# Substitutions in a minibinder against a Pseudomonadaceae HPt domain

The site on this target, an HPt domain-containing protein from Pseudomonadaceae, poses a mixed chemical problem: its helices present methionines and leucines alongside acidic, basic and neutral polar side chains. A 63-residue minibinder must fit both kinds of surface with its two helices. All structures and binding effects here are computed predictions, plausible but unmeasured.

Target sequence: MPDSLGILARQVGPVRHASADLVLNQSGVFMFERLSDLDPTVQDMLRDLMQDDYQLLLQTFLQDTDRRLCQLHDNLHRHNWEGFRQAAHSFKGSCSNMGALALRQACEQAEDAARNADPVAAAQVCALLDRLSLRIRPQLACRY

Starting binder: MTPLEQAKVDVKEAFRRARAFIQGFDHRESLGTSTRTRSEDNEIGDGYLDELADALARYRAVA

The predicted pose of the binder on its target:
Amino acid sequence: MPDSLGILARQVGPVRHASADLVLNQSGVFMFERLSDLDPTVQDMLRDLMQDDYQLLLQTFLQDTDRRLCQLHDNLHRHNWEGFRQAAHSFKGSCSNMGALALRQACEQAEDAARNADPVAAAQVCALLDRLSLRIRPQLACRY
Amino acid sequence: MTPLEQAKVDVKEAFRRARAFIQGFDHRESLGTSTRTRSEDNEIGDGYLDELADALARYRAVA
């Protein structure tokens, strides 16, 4: 008889709820590798490099993240595909510098949605970016 | 100054410029002092992020 933990693991295994990135990516992309939220090697390097300014770096990234999310949602609402693409591209640059791997990948998907003028894909990616941004915030706070 | 120390300075300076531009753009636009289009500002901002990425790459090469 399987224990209750084994049953719970199987029950959660095929995650079909919005809390799992797999749900957003199953609409045409099957990836066995999930990117981590943060590359710890990049963050350790940034902490050693920035020293007293490391907290300011993290705060600046979180502020930029909030601005880019607002720009993406606003541009999507207005069907401004070039503005959406430009905001996603700029956000991707910030994510790359911080080692925010999952966010960076999602920014690439946002650029692709804009290139295709695909409002359904763009909305799905905005929701993914919102969730990834919320998920990364406590991980950055633990790096202080 | 050693190459490592110079590379650290370069990253901090590139970060300072990128942060100031990113955080200062809306402020200047609200004051009506921006003379650039949104597309021009995005290209300039991307340039600062590229400079930061280049400085980080040079730091990793000597660290």

Each trial modifies the incumbent, the best design so far. Substitutions are always in the binder and carry forward only where stated.

## Leu56Met/Tyr59Trp

On helix 2, binder Leu56 touches target Asn97, while binder Tyr59 rests against target Met45 and Leu49. With methionine and tryptophan in their places, predicted affinity is essentially unchanged. Both keep the old contacts and reach further, to target Leu57 and Leu46 respectively, but the wider hydrophobic coverage brings no net benefit.

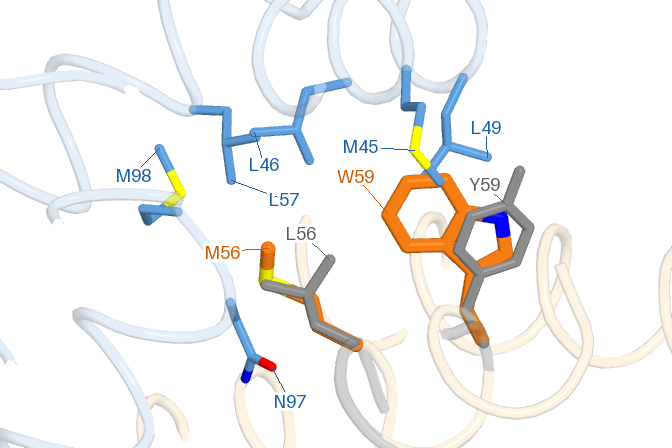
Leu56Met/Tyr59Trp, with old side chains (gray) overlaid on the new pose, new ones in orange, and target residues including Met45, Leu46, Leu49, Leu57 and Asn97 in blue. These views use one predicted model apiece and draw its polar contacts as dashes; the discussion ignores those that don't recur across predictions.

## Phe15Ile/Ser39Lys/Asp46Glu

Binder Phe15, on helix 1, lies against target Met50, Leu56, Leu57 and Thr60. On helix 2, Ser39 grazes target Gln86 and Asp46 hydrogen-bonds to target Ser90. The variant underperforms severely in silico and yields no reliable pose. Isoleucine may be too small to replace the ring, although either accompanying substitution could be responsible.

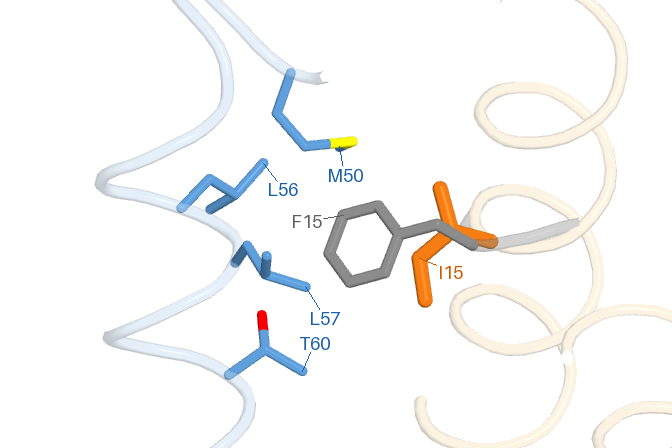
Phe15Ile overlaid on the earlier pose, near target Met50, Leu56, Leu57 and Thr60.

## Arg19Ile

Binder Arg19, one turn beyond Phe15, contacts target Leu56 and Thr60 without forming a salt bridge. Predicted affinity is higher with isoleucine, and this variant becomes the incumbent. Ile19 keeps both contacts and adds target Leu57. Nearby, binder Phe15 trades target Thr60 for Leu46, and binder Arg16 pairs with target Asp53. A compact hydrocarbon probably suits these leucines better than a long, charged side chain.

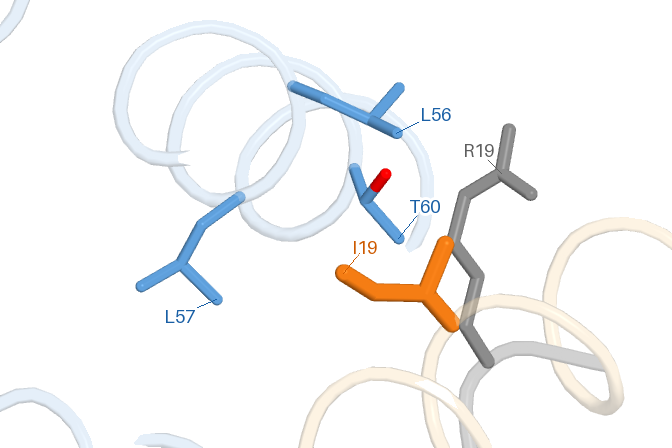
Arg19Ile beside target Leu56, Leu57 and Thr60.

## Arg16Lys

Lysine keeps the charge of binder Arg16, which forms a salt bridge with target Asp53. The variant matches the incumbent in silico. Lys16 scarcely reaches the aspartate, suggesting that this bridge contributes little.

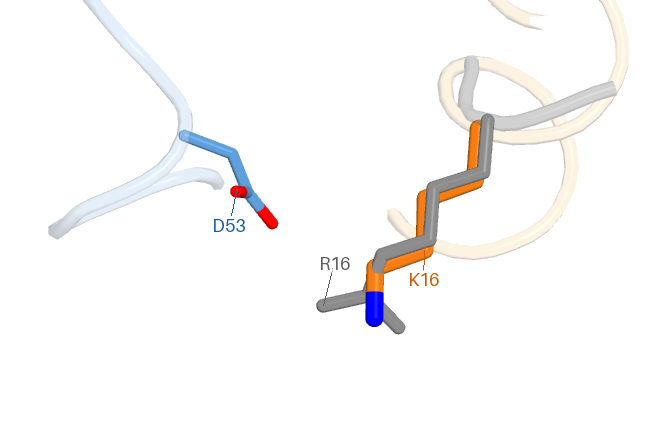
Arg16Lys next to target Asp53.

## Glu43Arg

This substitution reverses the charge of binder Glu43, a helix 2 residue that only brushes target Gln86. Predicted affinity stays about level. Arg43 finds no stable partner, as might be expected at the edge of an interface.

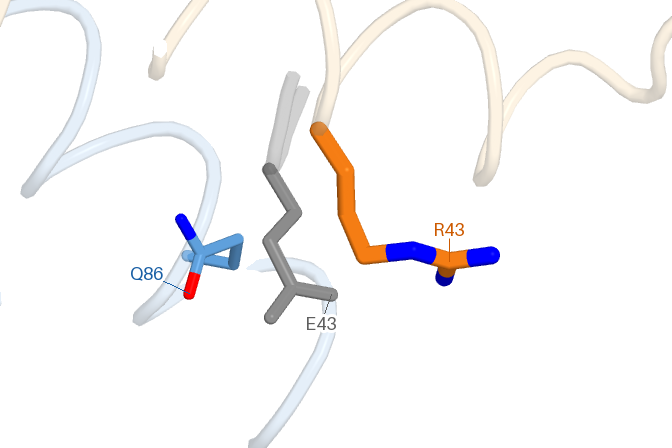
Glu43Arg and target Gln86.

## Ile19Leu/Ile22Asn

Binder Ile19 contacts target Leu56, Leu57 and Thr60, and binder Ile22 covers target Thr60 and Asp64. Predicted affinity is far lower when they become leucine and asparagine, and no dependable complex emerges. Altered branching at position 19, new polarity at position 22, or both may disrupt the packing of helix 1.

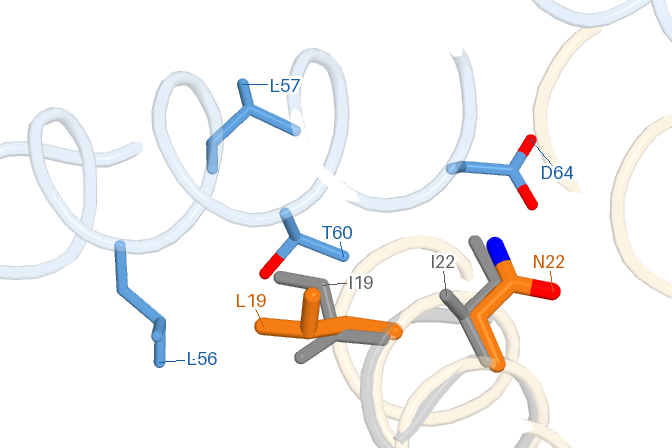
Ile19Leu/Ile22Asn superposed on the earlier pose, with target Leu56, Leu57, Thr60 and Asp64.

## Phe25Trp/Asp26Arg/Glu29Asn

All three original binder residues engage target Arg67, Phe25 by packing and the two acids through salt bridges. The variant underperforms in silico. In a shifted pose, Trp25 spreads over target Asp66, Arg67 and Cys70, Arg26 meets target Gln63, and Asn29 has no lasting contact. Removing both acids while adding a positive charge near the target arginine may be unfavorable, as may the larger ring.

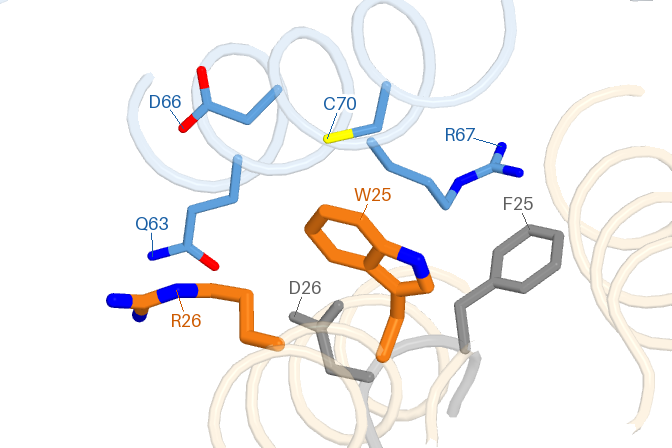
Phe25Trp/Asp26Arg among target Gln63, Asp66, Arg67 and Cys70.

## Lys8Met/Ile19Thr/Asn42His

Binder Lys8 touches target Leu49, and binder Ile19 sits on target Leu56, Leu57 and Thr60. On helix 2, Asn42 hydrogen-bonds to target Arg68 and Gln71 and contacts Gln86. Together the substitutions give much lower predicted affinity, leaving the pose uncertain. A hydroxyl facing the leucines or a histidine disturbing the hydrogen bonds could explain this, but neither is tested alone.

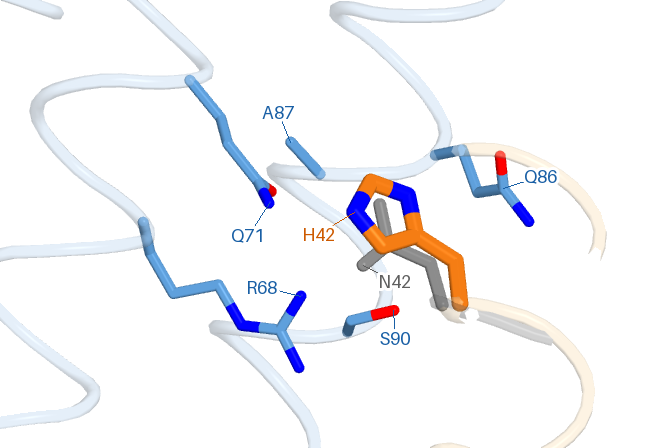
Asn42His placed on the earlier pose, near target Arg68, Gln71, Gln86 and Ser90.

## Glu29Gln/Tyr59Val

Binder Glu29 pairs with target Arg67, while at the other end of the interface binder Tyr59 covers target Met45 and Leu49. In silico, this combination underperforms by a wide margin, with no well-defined binding mode. The lost charge, valine's short reach, or both are plausible causes.

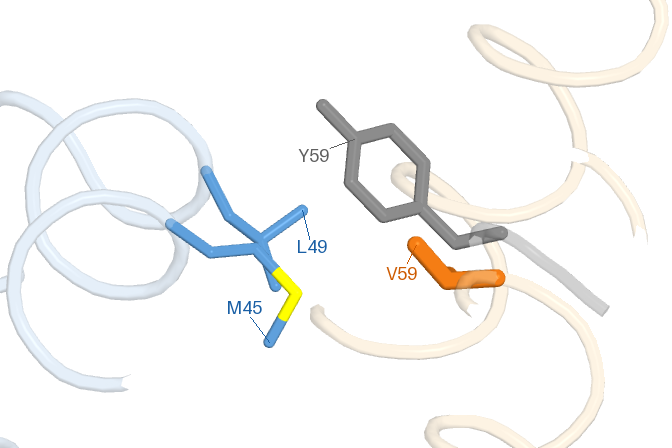
Tyr59Val with target Met45 and Leu49.

## Ile22Asp/Glu29Tyr/Ser39Asn

In the incumbent, Ile22 lies against target Thr60 and Asp64, Glu29 pairs with target Arg67, and Ser39 hydrogen-bonds to target Gln86. Predicted affinity is far lower after substitution, and the binder cannot be placed reliably. Repulsion between the new aspartate and target Asp64 is a reasonable suspect, though the other changes may contribute.

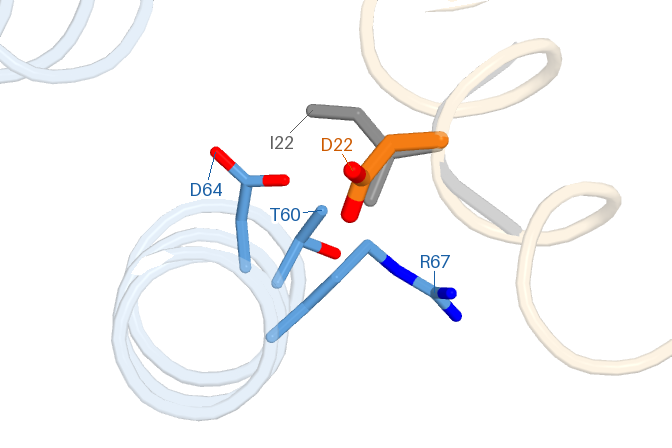
Ile22Asp overlaid on the earlier pose, beside target Thr60, Asp64 and Arg67.

## Asp26Trp

A large aromatic side chain replaces binder Asp26, a salt-bridge partner of target Arg67. The variant strongly outperforms the incumbent in silico and succeeds it. Trp26 hydrogen-bonds to target Asp64 and lies against that residue, Arg67, Arg68 and Gln71. Long polar side chains also offer hydrocarbon surface, and covering it, together with the new hydrogen bond, apparently outweighs the lost ion pair.

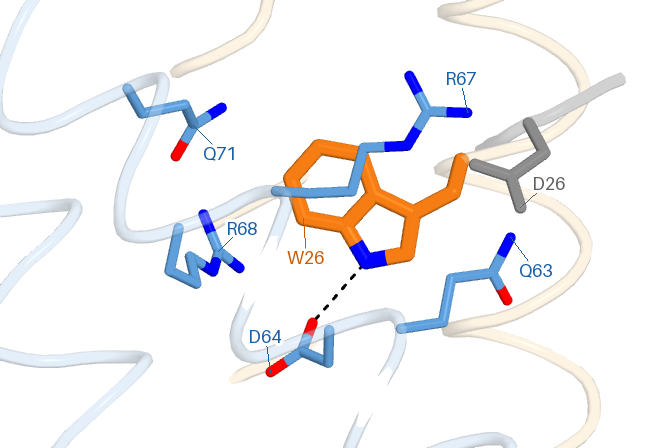
Asp26Trp among target Gln63, Asp64, Arg67, Arg68 and Gln71.

## Arg16Met

Methionine removes the charge with which binder Arg16 engages target Asp53. Predicted affinity hardly moves. Met16 rests against the aspartate, while binder Lys12 takes over the salt bridge and hydrogen-bonds to the backbone of target Met50, possibly compensating.

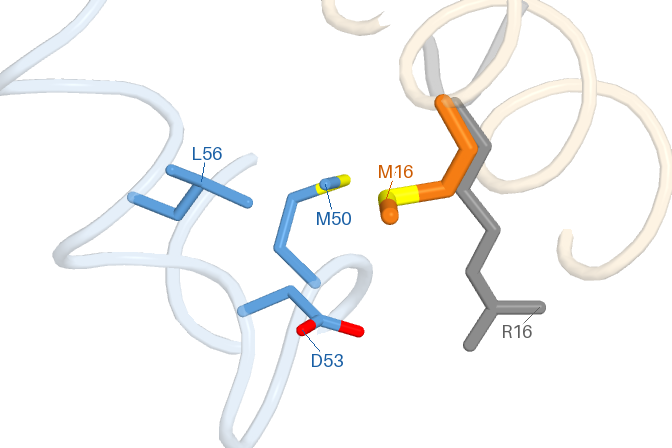
Arg16Met near target Met50, Asp53 and Leu56.

## Trp26Ile/Leu52Val

Binder Trp26 spans target Asp64, Arg67, Arg68 and Gln71, and binder Leu52, on helix 2, touches target Asn97. With both side chains made smaller, predicted affinity is higher, and the pair is carried forward. Ile26 contacts target Gln63, while Val52 still meets target Asn97. Binder Gln23 gains a hydrogen bond to target Gln63, and binder Arg38 a salt bridge to target Asp74. The helices may settle more favorably, but the contacts do not clearly explain the gain or assign it to either substitution.

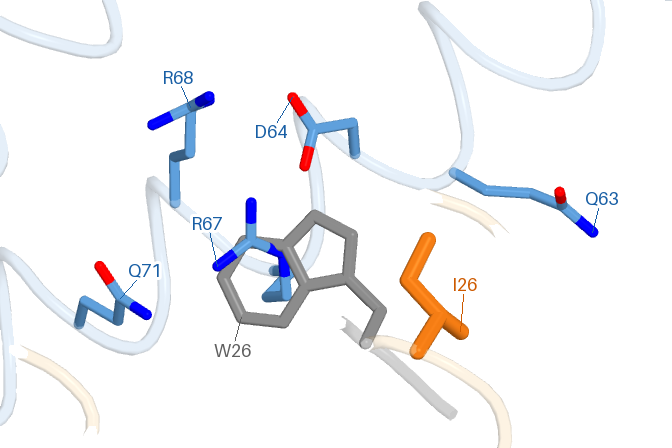
Trp26Ile with target Gln63, Asp64, Arg67, Arg68 and Gln71.

## Val11Thr

Threonine introduces a hydroxyl at binder Val11, which touches target Leu49. The two designs perform comparably in silico. Thr11 preserves the contact, probably because it shares valine's branched shape.

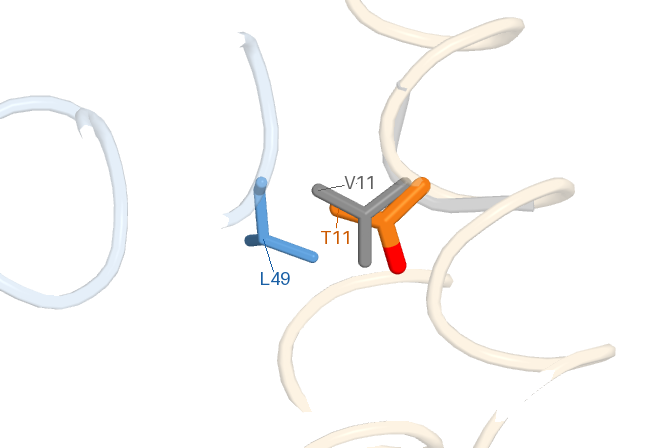
Val11Thr against target Leu49.

## Arg16Leu

Leucine replaces binder Arg16, the partner of target Asp53. No appreciable change in predicted affinity follows. Leu16 contacts target Met50 and Asp53, and binder Lys12 again supplies the salt bridge, suggesting that position 16 needs no charge of its own.

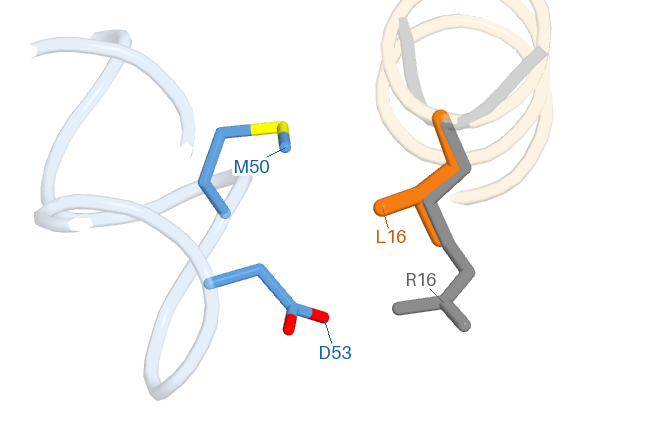
Arg16Leu beside target Met50 and Asp53.

## Lys8Ile/Lys12Arg/Phe25Val

Along binder helix 1, Lys8, Lys12 and Phe25 touch target Leu49, Met50 and Arg67, respectively. This variant outperforms the incumbent in silico, and all three substitutions are kept. Each position retains its partner, Arg12 adds a hydrogen bond to the backbone of target Leu49, and binder Glu29 picks up packing and a salt bridge with target Arg67. A better hydrophobic match at position 8, the backbone bond, or extra room around the target arginine could each help.

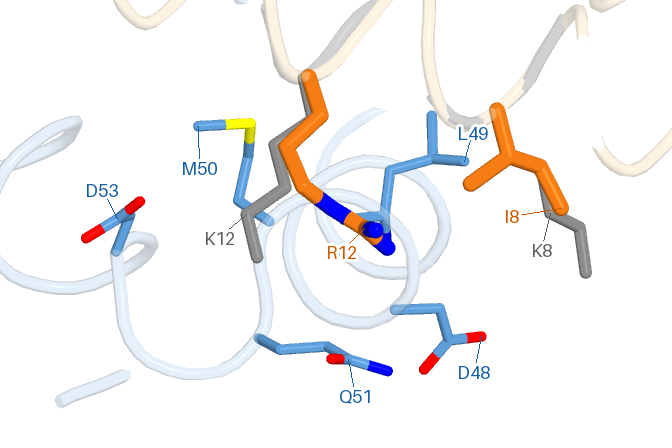
Lys8Ile/Lys12Arg near target Asp48, Leu49, Met50, Gln51 and Asp53.

## Arg12Lys/Arg16Leu/Ser39Ala

Binder Arg12 contacts target Met50 and the Leu49 backbone, binder Arg16 pairs with target Asp53, and binder Ser39 hydrogen-bonds to target Gln86. Predicted affinity is about the same, so the incumbent stands. Lys12 bonds to the backbone of target Met50 and pairs with Asp53, while Ala39 keeps a backbone hydrogen bond to target Gln86. The serine hydroxyl appears dispensable in this combination.

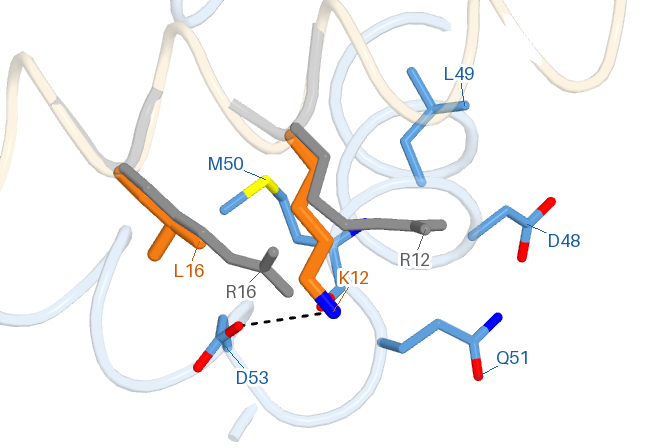
Arg12Lys/Arg16Leu with target Leu49, Met50 and Asp53.

## The final design and what the predictions favor

The best design carries Lys8Ile/Lys12Arg/Arg19Ile/Phe25Val/Asp26Ile/Leu52Val. Its predicted affinity is far higher than that of the starting binder, and its interface is modelled with confidence.

Final binder: MTPLEQAIVDVREAFRRAIAFIQGVIHRESLGTSTRTRSEDNEIGDGYLDEVADALARYRAVA

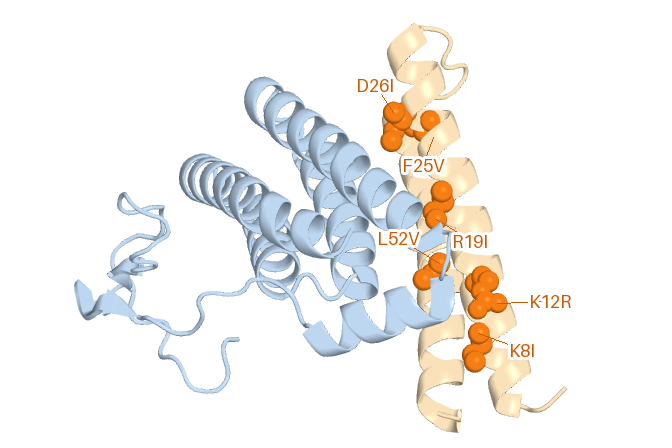
The final complex, with the target in pale blue, the binder in pale orange and side chains that differ from the start as orange spheres.

The predictions favor a hydrophobic stripe along binder helix 1. Ile8 and Val11 meet target Leu49, Phe15 and Ile19 cover the neighboring methionine and leucines, and Ile22 extends the stripe to target Thr60 and Asp64. The support is most direct for isoleucine at position 19, which is tested alone. On helix 2, an aromatic residue at position 59 appears to suit target Met45 and Leu49.

Even against the polar part of the site, binder position 26 fares better in silico with a hydrophobic side chain: tryptophan, or better still isoleucine combined with Val52. Polar contacts complete the modelled interface, with binder Gln23, Glu29, Arg38, Asn42 and Asp46 meeting target Gln63, Arg67, Asp74, Gln71 and Ser90, respectively. Binder positions 11, 16 and 43 tolerate the replacements tried.

The predictions argue against shrinking the binder's aromatics at positions 15 and 59, placing polar residues at 19 or 22, and removing the acid at 29, although these cautions rest mainly on combined substitutions. Additional contacts alone do not ensure higher predicted affinity.